Researcher: The target is UPF0246 protein Cop2CBH44_13270 from Bacteroidales: MLILLSPTRTMDMSTPVPTDCPPATIPHFLNEAKQIAKGMKELSSEKLAKEMKLNPSLAKNSYIAYQHFGTPKNPSKPAILAYAGNVYKELNAYNFDKTDFEYAQKNVRILSTLYGWIKPLDKIEVYRMMLQMHVPGISKGNLYNFWRPKLTPFCIDDTLKHNGILINLASNEILKALDSISLNKNIRVINLIFKDYRNGKLQSFQIYSKQARGKIARYIIKNKLYNPEDLKHFTEDKYHYNGHLSSENQYIFTR

The starting minibinder is: MIDIRKLAQEVIVEHNQDPLTYEEMYKKLKSILINEYGVPESEFEKNLSIIEEVVEDVDEFRD

Co-folded model of the target and the binder:
């Protein structure tokens, strides 16, 4: 059973890698990532600000990051430890033991906007990227057009090499880098949805959904789960599986 | 001690009904924290990087 996570824009390249972390690996699409980064190096800080709708400080930081990308002294670390947004704060890989890292490397995947389909221990460098972006010299369309035909068959093959089941914990914006029609024809995709009762109705919130995705991913890893039925026992933060609202391929948790 | 990260997250949840830009969300969050919750301006500035991370996390990779 593969578990799909989103990347984050917030990254931590300074906190030391835990001693229990196995040796890092290399992204499968590293050559494509280098080609994208080469195109991004051509963009000025002002162009980055315009294209990615960044304030001047974020644009300058992105400009510096791409100028250093691929150089020998530029820091890199395992993706699961480099991403530092809410999903990864709640996942908290810094307190994994060796068996947790080994389970994650086999069964967790991250769809990176720069690196494509990556494993948790794949080494990455700091970057900022949007899939809506047009990158010089890469393709006629945006990064969705570049990645979707490459990542869709790769995701299907990887999932079939497991048990043919993909647990979707990614945001919709990230999942659009895969062709959903092709996925649903070839593999079983189970969407996990987290809803809060608020203002007289059940609704999803970006913050709470990302927190819950990190927590359920941690639950799967710590318990070494392989059967999607076992996810129905998740009860952290007062969430519980709601069988009335759920379906075979849509697991809805409510609190 | 105030957990500024948790407070900022709760303020955004209370006001998440509008499709705000990063800048609009940041300005609204700053105003509410200082003027409604009484967070001193000095404490806000001390925690600026945390507040910016909270806004970034909401703005990135939406559902």
């Amino acid at each position: 059973m593969l578990i799909l996570l989103s990347p984050t824009r917030t990254m931590d390249m300074s906190t030391p890698v835990p001693t229990d972390c196995p040796p890092a690996t290399i992204p499968h699409f590293l050559n494509e990532a280098k080609q994208i980064a080469k195109g991004m190096k051509e963009l000025s800080s002002e162009k980055l600000a315009k294209e990615m709708k960044l304030n001047p400080s974020l644009a300058k930081n992105s400009y510096i990051a791409y100028q250093h990308f691929g150089t020998p002294k530029n820091p890199s670390k395992p993706a699961i430890l480099a991403y530092a947004g809410n999903v990864y704060k709640e996942l908290n890989a810094y307190n994994f033991d060796k068996t947790d890292f080994e389970y994650a490397q086999k069964n967790v995947r991250i769809l990176s906007t720069l690196y494509g389909w990556i494993k948790p221990l794949d080494k990455i460098e700091v970057y900022r990227m949007m899939l809506q972006m047009h990158v010089p010299g890469i393709s006629k369309g945006n990064l969705y057009n570049f990645w979707r035909p490459k990542l869709t068959p790769f995701c299907i093959d990887d999932t079939l090499k497991h048990n043919g089941i993909l647990i979707n914990l990614a945001s919709n914006e990230i999942l659009k880098a895969l062709d959903s029609i092709s996925l649903n024809k070839n593999i079983r995709v189970i969407n996990l949805i987290f809803k809060d009762y608020r203002n007289g109705k059940l609704q999803s919130f970006q913050i709470y959904s990302k927190q819950a995705r990190g927590k359920i991913a941690r639950y799967i890893i710590k318990n070494k789960l392989y059967n999607p039925e076992d996810l129905k026992h998740f009860t952290e933060d007062k969430y519980h599986y709601n069988g009335h609202l759920s379906s075979e391929n849509q697991y809805i948790f409510t609190r | 001690m105030i957990d500024i990260r948790k407070l900022a997250q709760e303020v955004i949840v209370e006001h998440n009904q509008d499709p705000l830009t990063y800048e609009e969300m940041y300005k609204k969050l700053k105003s509410i924290l200082i003027n409604e919750y009484g967070v001193p301006e000095s404490e806000f500035e001390k925690n600026l990087s945390i507040i910016e991370e909270v806004v970034e996390d909401v703005d990135e990779f939406r559902d």

Modeller: All structures and binding changes here are computed predictions, not experimental observations.

Researcher: The first variant changes the binder by E56V, D57N, E60N and F61L. E56 forms salt bridges with target R9 and R128, D57 hydrogen-bonds to N86, E60 lies against T8 and R9, and F61 nestles among P7, T8, R9, T113 and I174. What happens?

Modeller: Predicted affinity is far lower, and the binder has no reliable placement. Stripping acids from a basic patch while shrinking the aromatic side chain may be responsible.

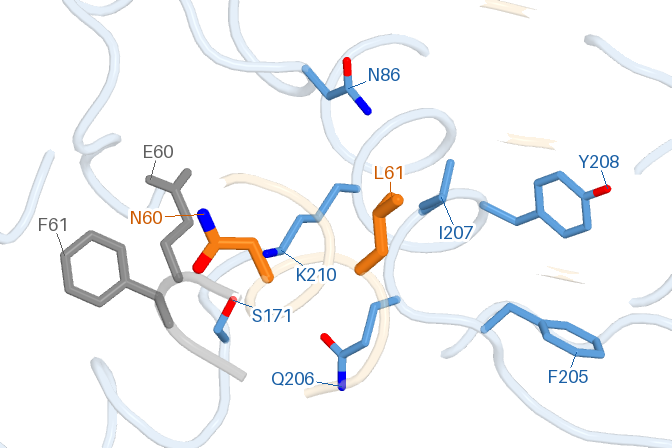
F61L and E60N overlaid on the earlier design's pose near target S171, I207 and K210, with old side chains gray, new ones orange and target residues blue. In every panel, a dashed line is a polar contact in that particular model; the text follows the consensus of the predictions, so the two can differ.

Researcher: What about I12S, E53D and E60K? I12 rests on target I207, E53 pairs with K89, and E60 contacts T8 and R9.

Modeller: This ranks far lower, again without a dependable binding position. Serine offers less hydrophobic surface, and target R9 and K210 could repel the lysine.

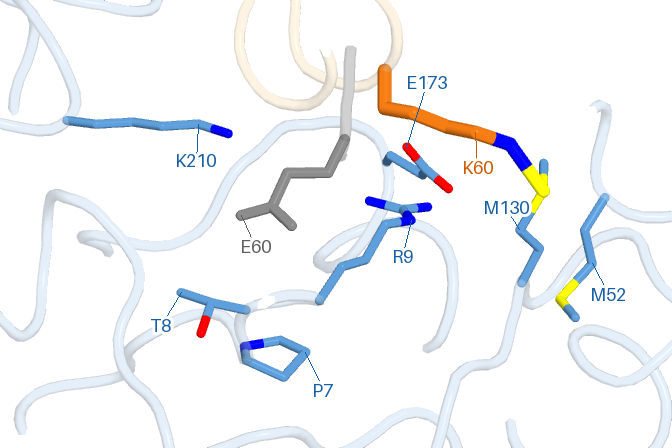
E60K beside target T8, R9 and K210.

Researcher: And V13F, N16V, E56Y and F61M? V13 touches target R198, F205, I207 and Y208, N16 has no lasting contact, and E56 and F61 both lie against R9.

Modeller: It is predicted to bind far worse. The placement is too uncertain to read contacts from, so no single change can be blamed.

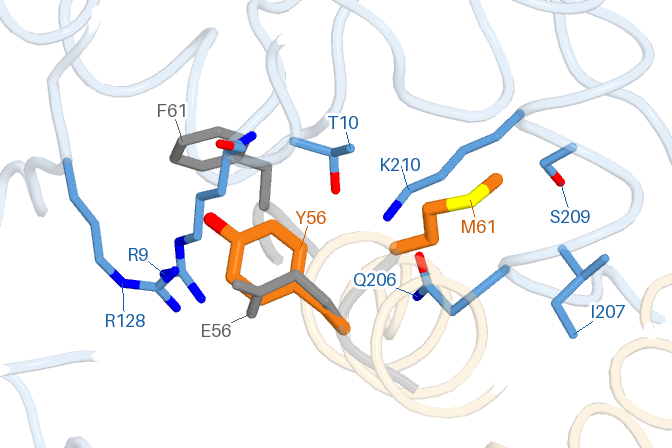
F61M and E56Y overlaid on the earlier design's pose near target R9, R128 and K210.

Researcher: Next come E53D, E56D, V58T and E60S, all around the end of helix 3. The three glutamates meet target K89, R128 and R9, while V58 touches I207.

Modeller: Predicted affinity is higher, making this the best design so far. D53 hydrogen-bonds to target T10, D56 keeps the salt bridges, T58 stays on I207, and S60 retains the backbone bond to K210. Shorter side chains may fit more closely, though the credit is shared.

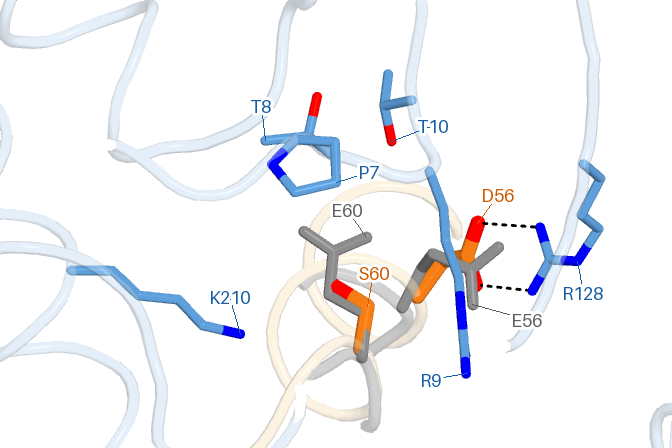
E60S and E56D with target R9, R128 and K210.

Researcher: On that design, how do E10M, D56S, D57E and D59N fare? E10 hydrogen-bonds to target Y208, D57 sits against G85 and N86, and D56 and D59 pair with R9.

Modeller: The modelled interface deteriorates. E57 shifts toward target T10, M10 only grazes Y208, and S56 and N59 scarcely reach R9. Losing these salt bridges together plausibly contributes.

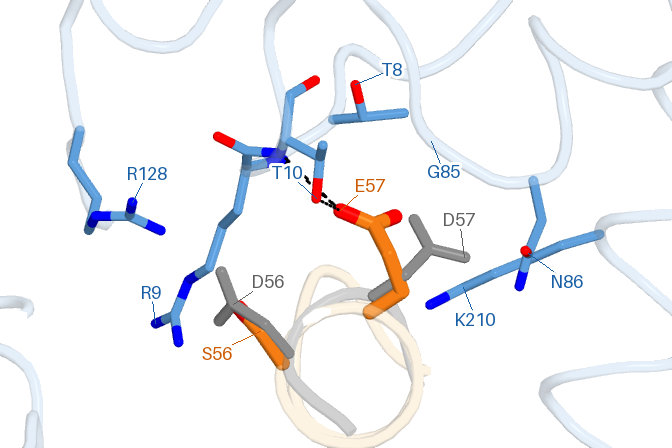
D57E and D56S near target R9, T10, N86 and R128.

Researcher: Consider I12V, Y22F and F61M. I12 touches target I207, Y22 in helix 2 leans on L58, and F61 occupies the pocket by P7 and I174.

Modeller: Together they are expected to hurt greatly. V12 and F22 keep their partners, but M61 loses target T8, R9 and T113. That suggests the pocket prefers an aromatic ring, although the change is not isolated.

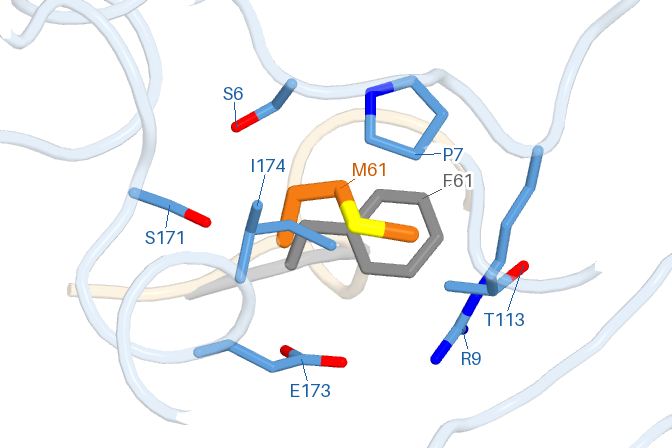
F61M among target S6, P7, T113 and I174.

Researcher: What does D59V do alone? The aspartate forms a salt bridge with target R9.

Modeller: It ranks higher and is carried forward. V59 makes no persistent contact, so the interface does not explain the gain. That salt bridge appears dispensable while D56 still pairs with R9.

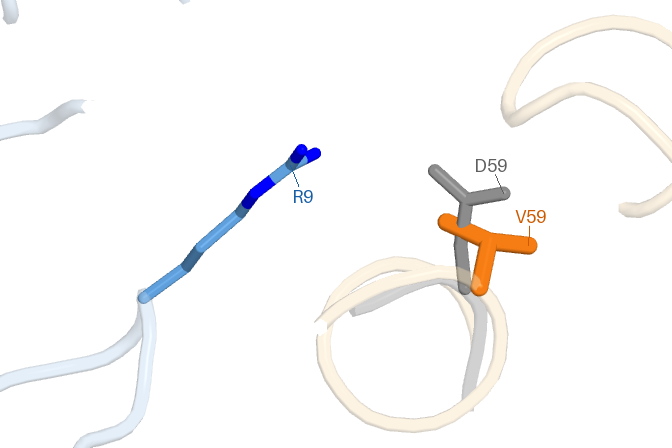
D59V beside target R9.

Researcher: Then Y22F, E23Y and T58M? Y22 contacts target L58, E23 brushes N55, and T58 rests on I207.

Modeller: The variant is predicted to bind worse. F22 adds target N55, Y23 stays clear, and M58 extends to Q206, but binder D56 loses its salt bridge with R9. The bulkier methionine may displace helix 3.

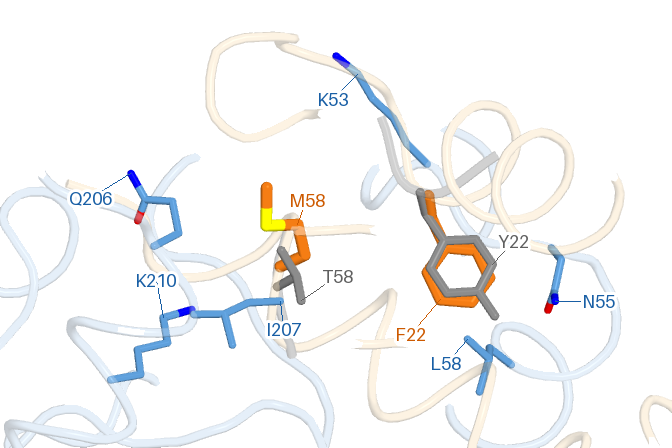
Y22F and T58M with target N55, L58, Q206 and I207.

Researcher: How about just D56Y, replacing the acid between target R9 and R128?

Modeller: Predicted affinity is lower. Tyrosine lies against R9, L54 and L58, but the salt bridges vanish and binder D53 leaves target T10. Extra packing apparently cannot replace the negative charge.

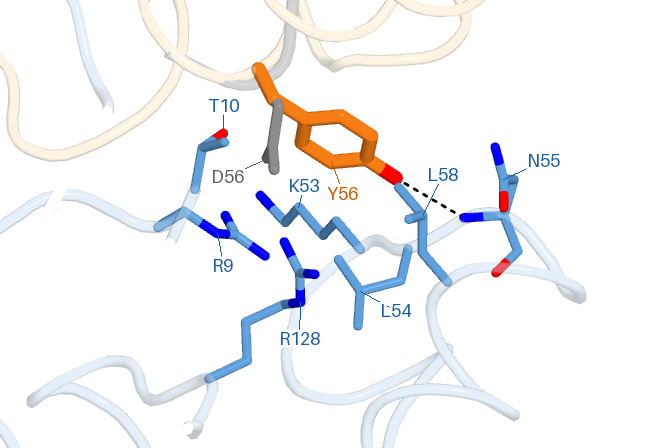
D56Y near target R9, L54, L58 and R128.

Researcher: Take R5Y, Q9L, Q17M and V59T. In helix 1, R5 sits against the like-charged target K89, and Q9 touches I207 and hydrogen-bonds to N86 and Q211. Q17 skims Q203, and V59 has no regular partner.

Modeller: The ranking is about the same, so none is kept. Y5 bonds to target N86 and binder D18 to the Q206 backbone, while L9 keeps only I207. M17 and T59 stay unengaged. Gains and losses may cancel.

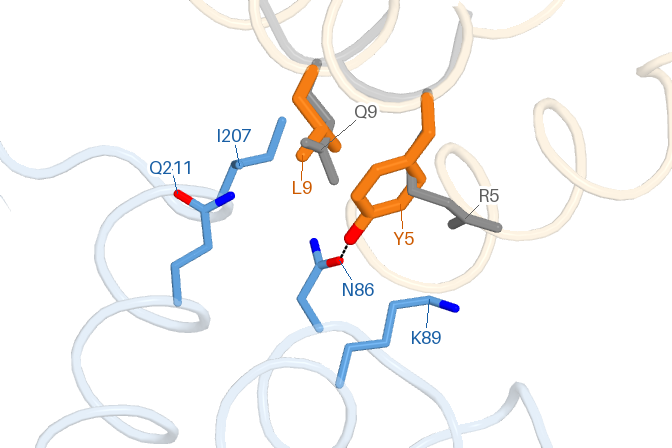
Q9L and R5Y with target N86, K89, I207 and Q211.

Researcher: And R5Y by itself, removing the positive charge beside target K89?

Modeller: Predicted affinity is essentially unchanged, so R5 stays. Tyrosine rests on K89 without bonding to N86. Relieving the repulsion seems insufficient alone.

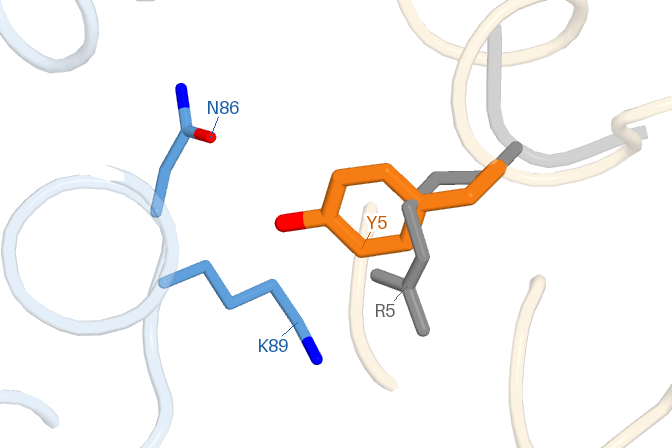
R5Y beside target N86 and K89.

Researcher: What of Q9N, E52H and S60Q? Q9 bonds to target N86 and Q211, E52 has no stable contact, and S60 lies against R9.

Modeller: The modelled interface deteriorates sharply. N9 keeps only target I207, H52 engages nothing, and Q60 reaches T8 and the R9 backbone. Binder V13 loses I207 and D53 loses T10, so the longer glutamine may shift the binder.

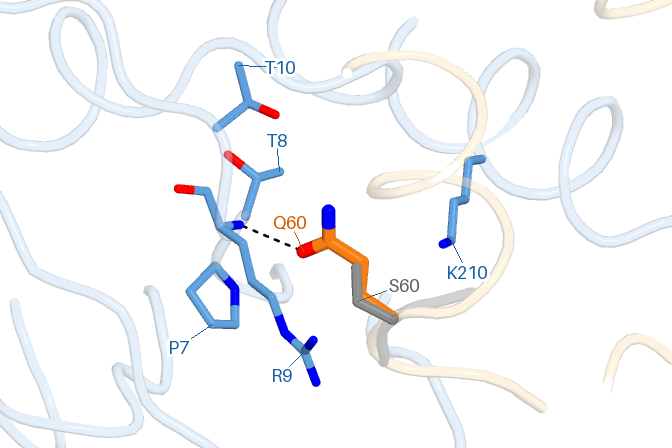
S60Q near target T8, R9 and K210.

Researcher: Suppose R5Y, Q9N and Q17M come together, replacing the residues beside target K89, N86 and Q203, respectively.

Modeller: They are expected to help, and this becomes the best design so far. Y5 and N9 both hydrogen-bond to target N86, while M17 has no lasting contact. Binder D18 bonds to the Q206 backbone and Y22 to N55. Since R5Y alone is neutral, the shared bonding around N86 may matter.

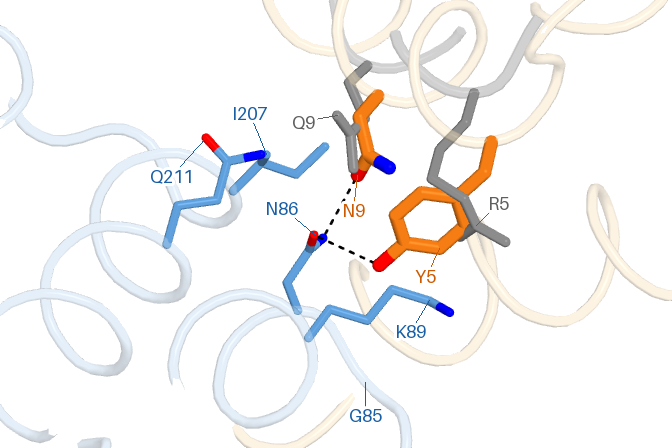
Q9N and R5Y with target N86, K89 and I207.

Researcher: From there, what about Y22F alone? The tyrosine touches target L58 and hydrogen-bonds to N55.

Modeller: It ranks about level, and Y22 remains. Phenylalanine still lies against both residues, suggesting the hydroxyl adds little.

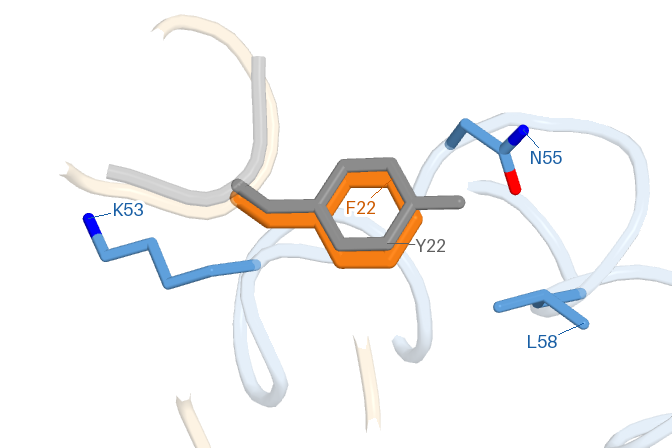
Y22F beside target N55 and L58.

Researcher: And V13Y, D18L and D56I? V13 contacts target F205, I207 and Y208, D18 bonds to Q206, and D56 pairs with R9 and R128.

Modeller: Predicted affinity is much lower. Y13 trades F205 and I207 for R198, L18 moves onto F205 and I207, and I56 touches R9, T10 and L54 without salt bridges. The lost charge probably contributes, as with D56Y.

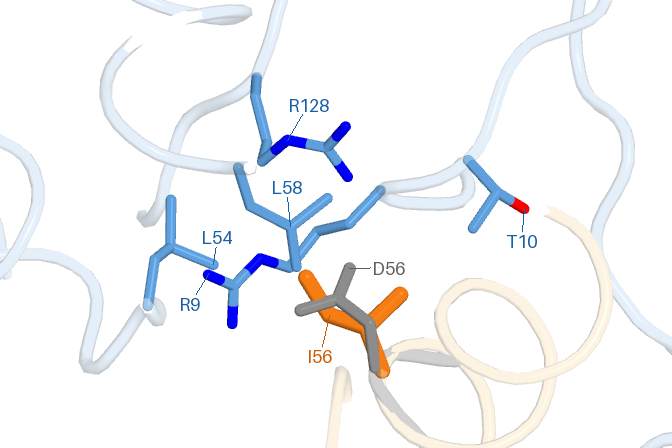
D56I among target R9, T10, L54 and R128.

Researcher: Which design is best overall?

Modeller: The one carrying R5Y, Q9N, Q17M, E53D, E56D, V58T, D59V and E60S. Its interface is confidently modelled, and it is predicted to bind far better than the start: MIDIYKLANEVIVEHNMDPLTYEEMYKKLKSILINEYGVPESEFEKNLSIIEDVVDDTVSFRD

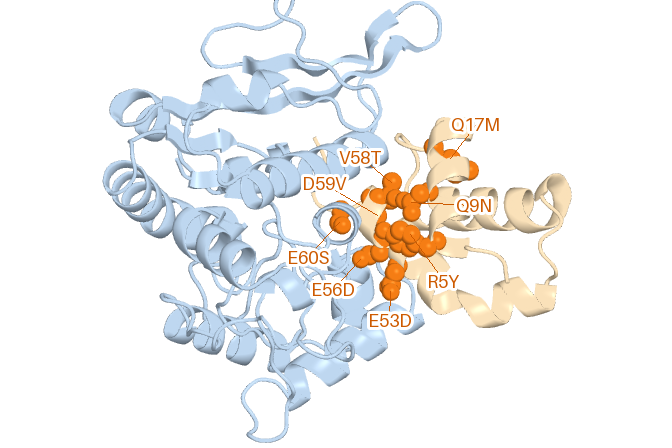
The final complex, with the target pale blue, the binder pale orange and changed side chains as orange spheres.

Researcher: What does this target want from a binder?

Modeller: The predictions favor an acid at binder position 56, facing target R9 and R128, and phenylalanine at 61, between P7, T113 and I174. They favor I12, V13 and a compact residue at 58 around target I207, hydrogen bonds to N86 from Y5, N9 and D57, and a small serine at 60. The binder's tail, never varied, bonds to target E173 and R213. Position 59 needs no charge, and either aromatic tried serves at 22.

They disfavor uncharged replacements at 56. Bulkier residues at 13 or 58, lysine or glutamine at 60, and leucine or methionine at 61 also look unfavorable, though these appear only alongside other changes.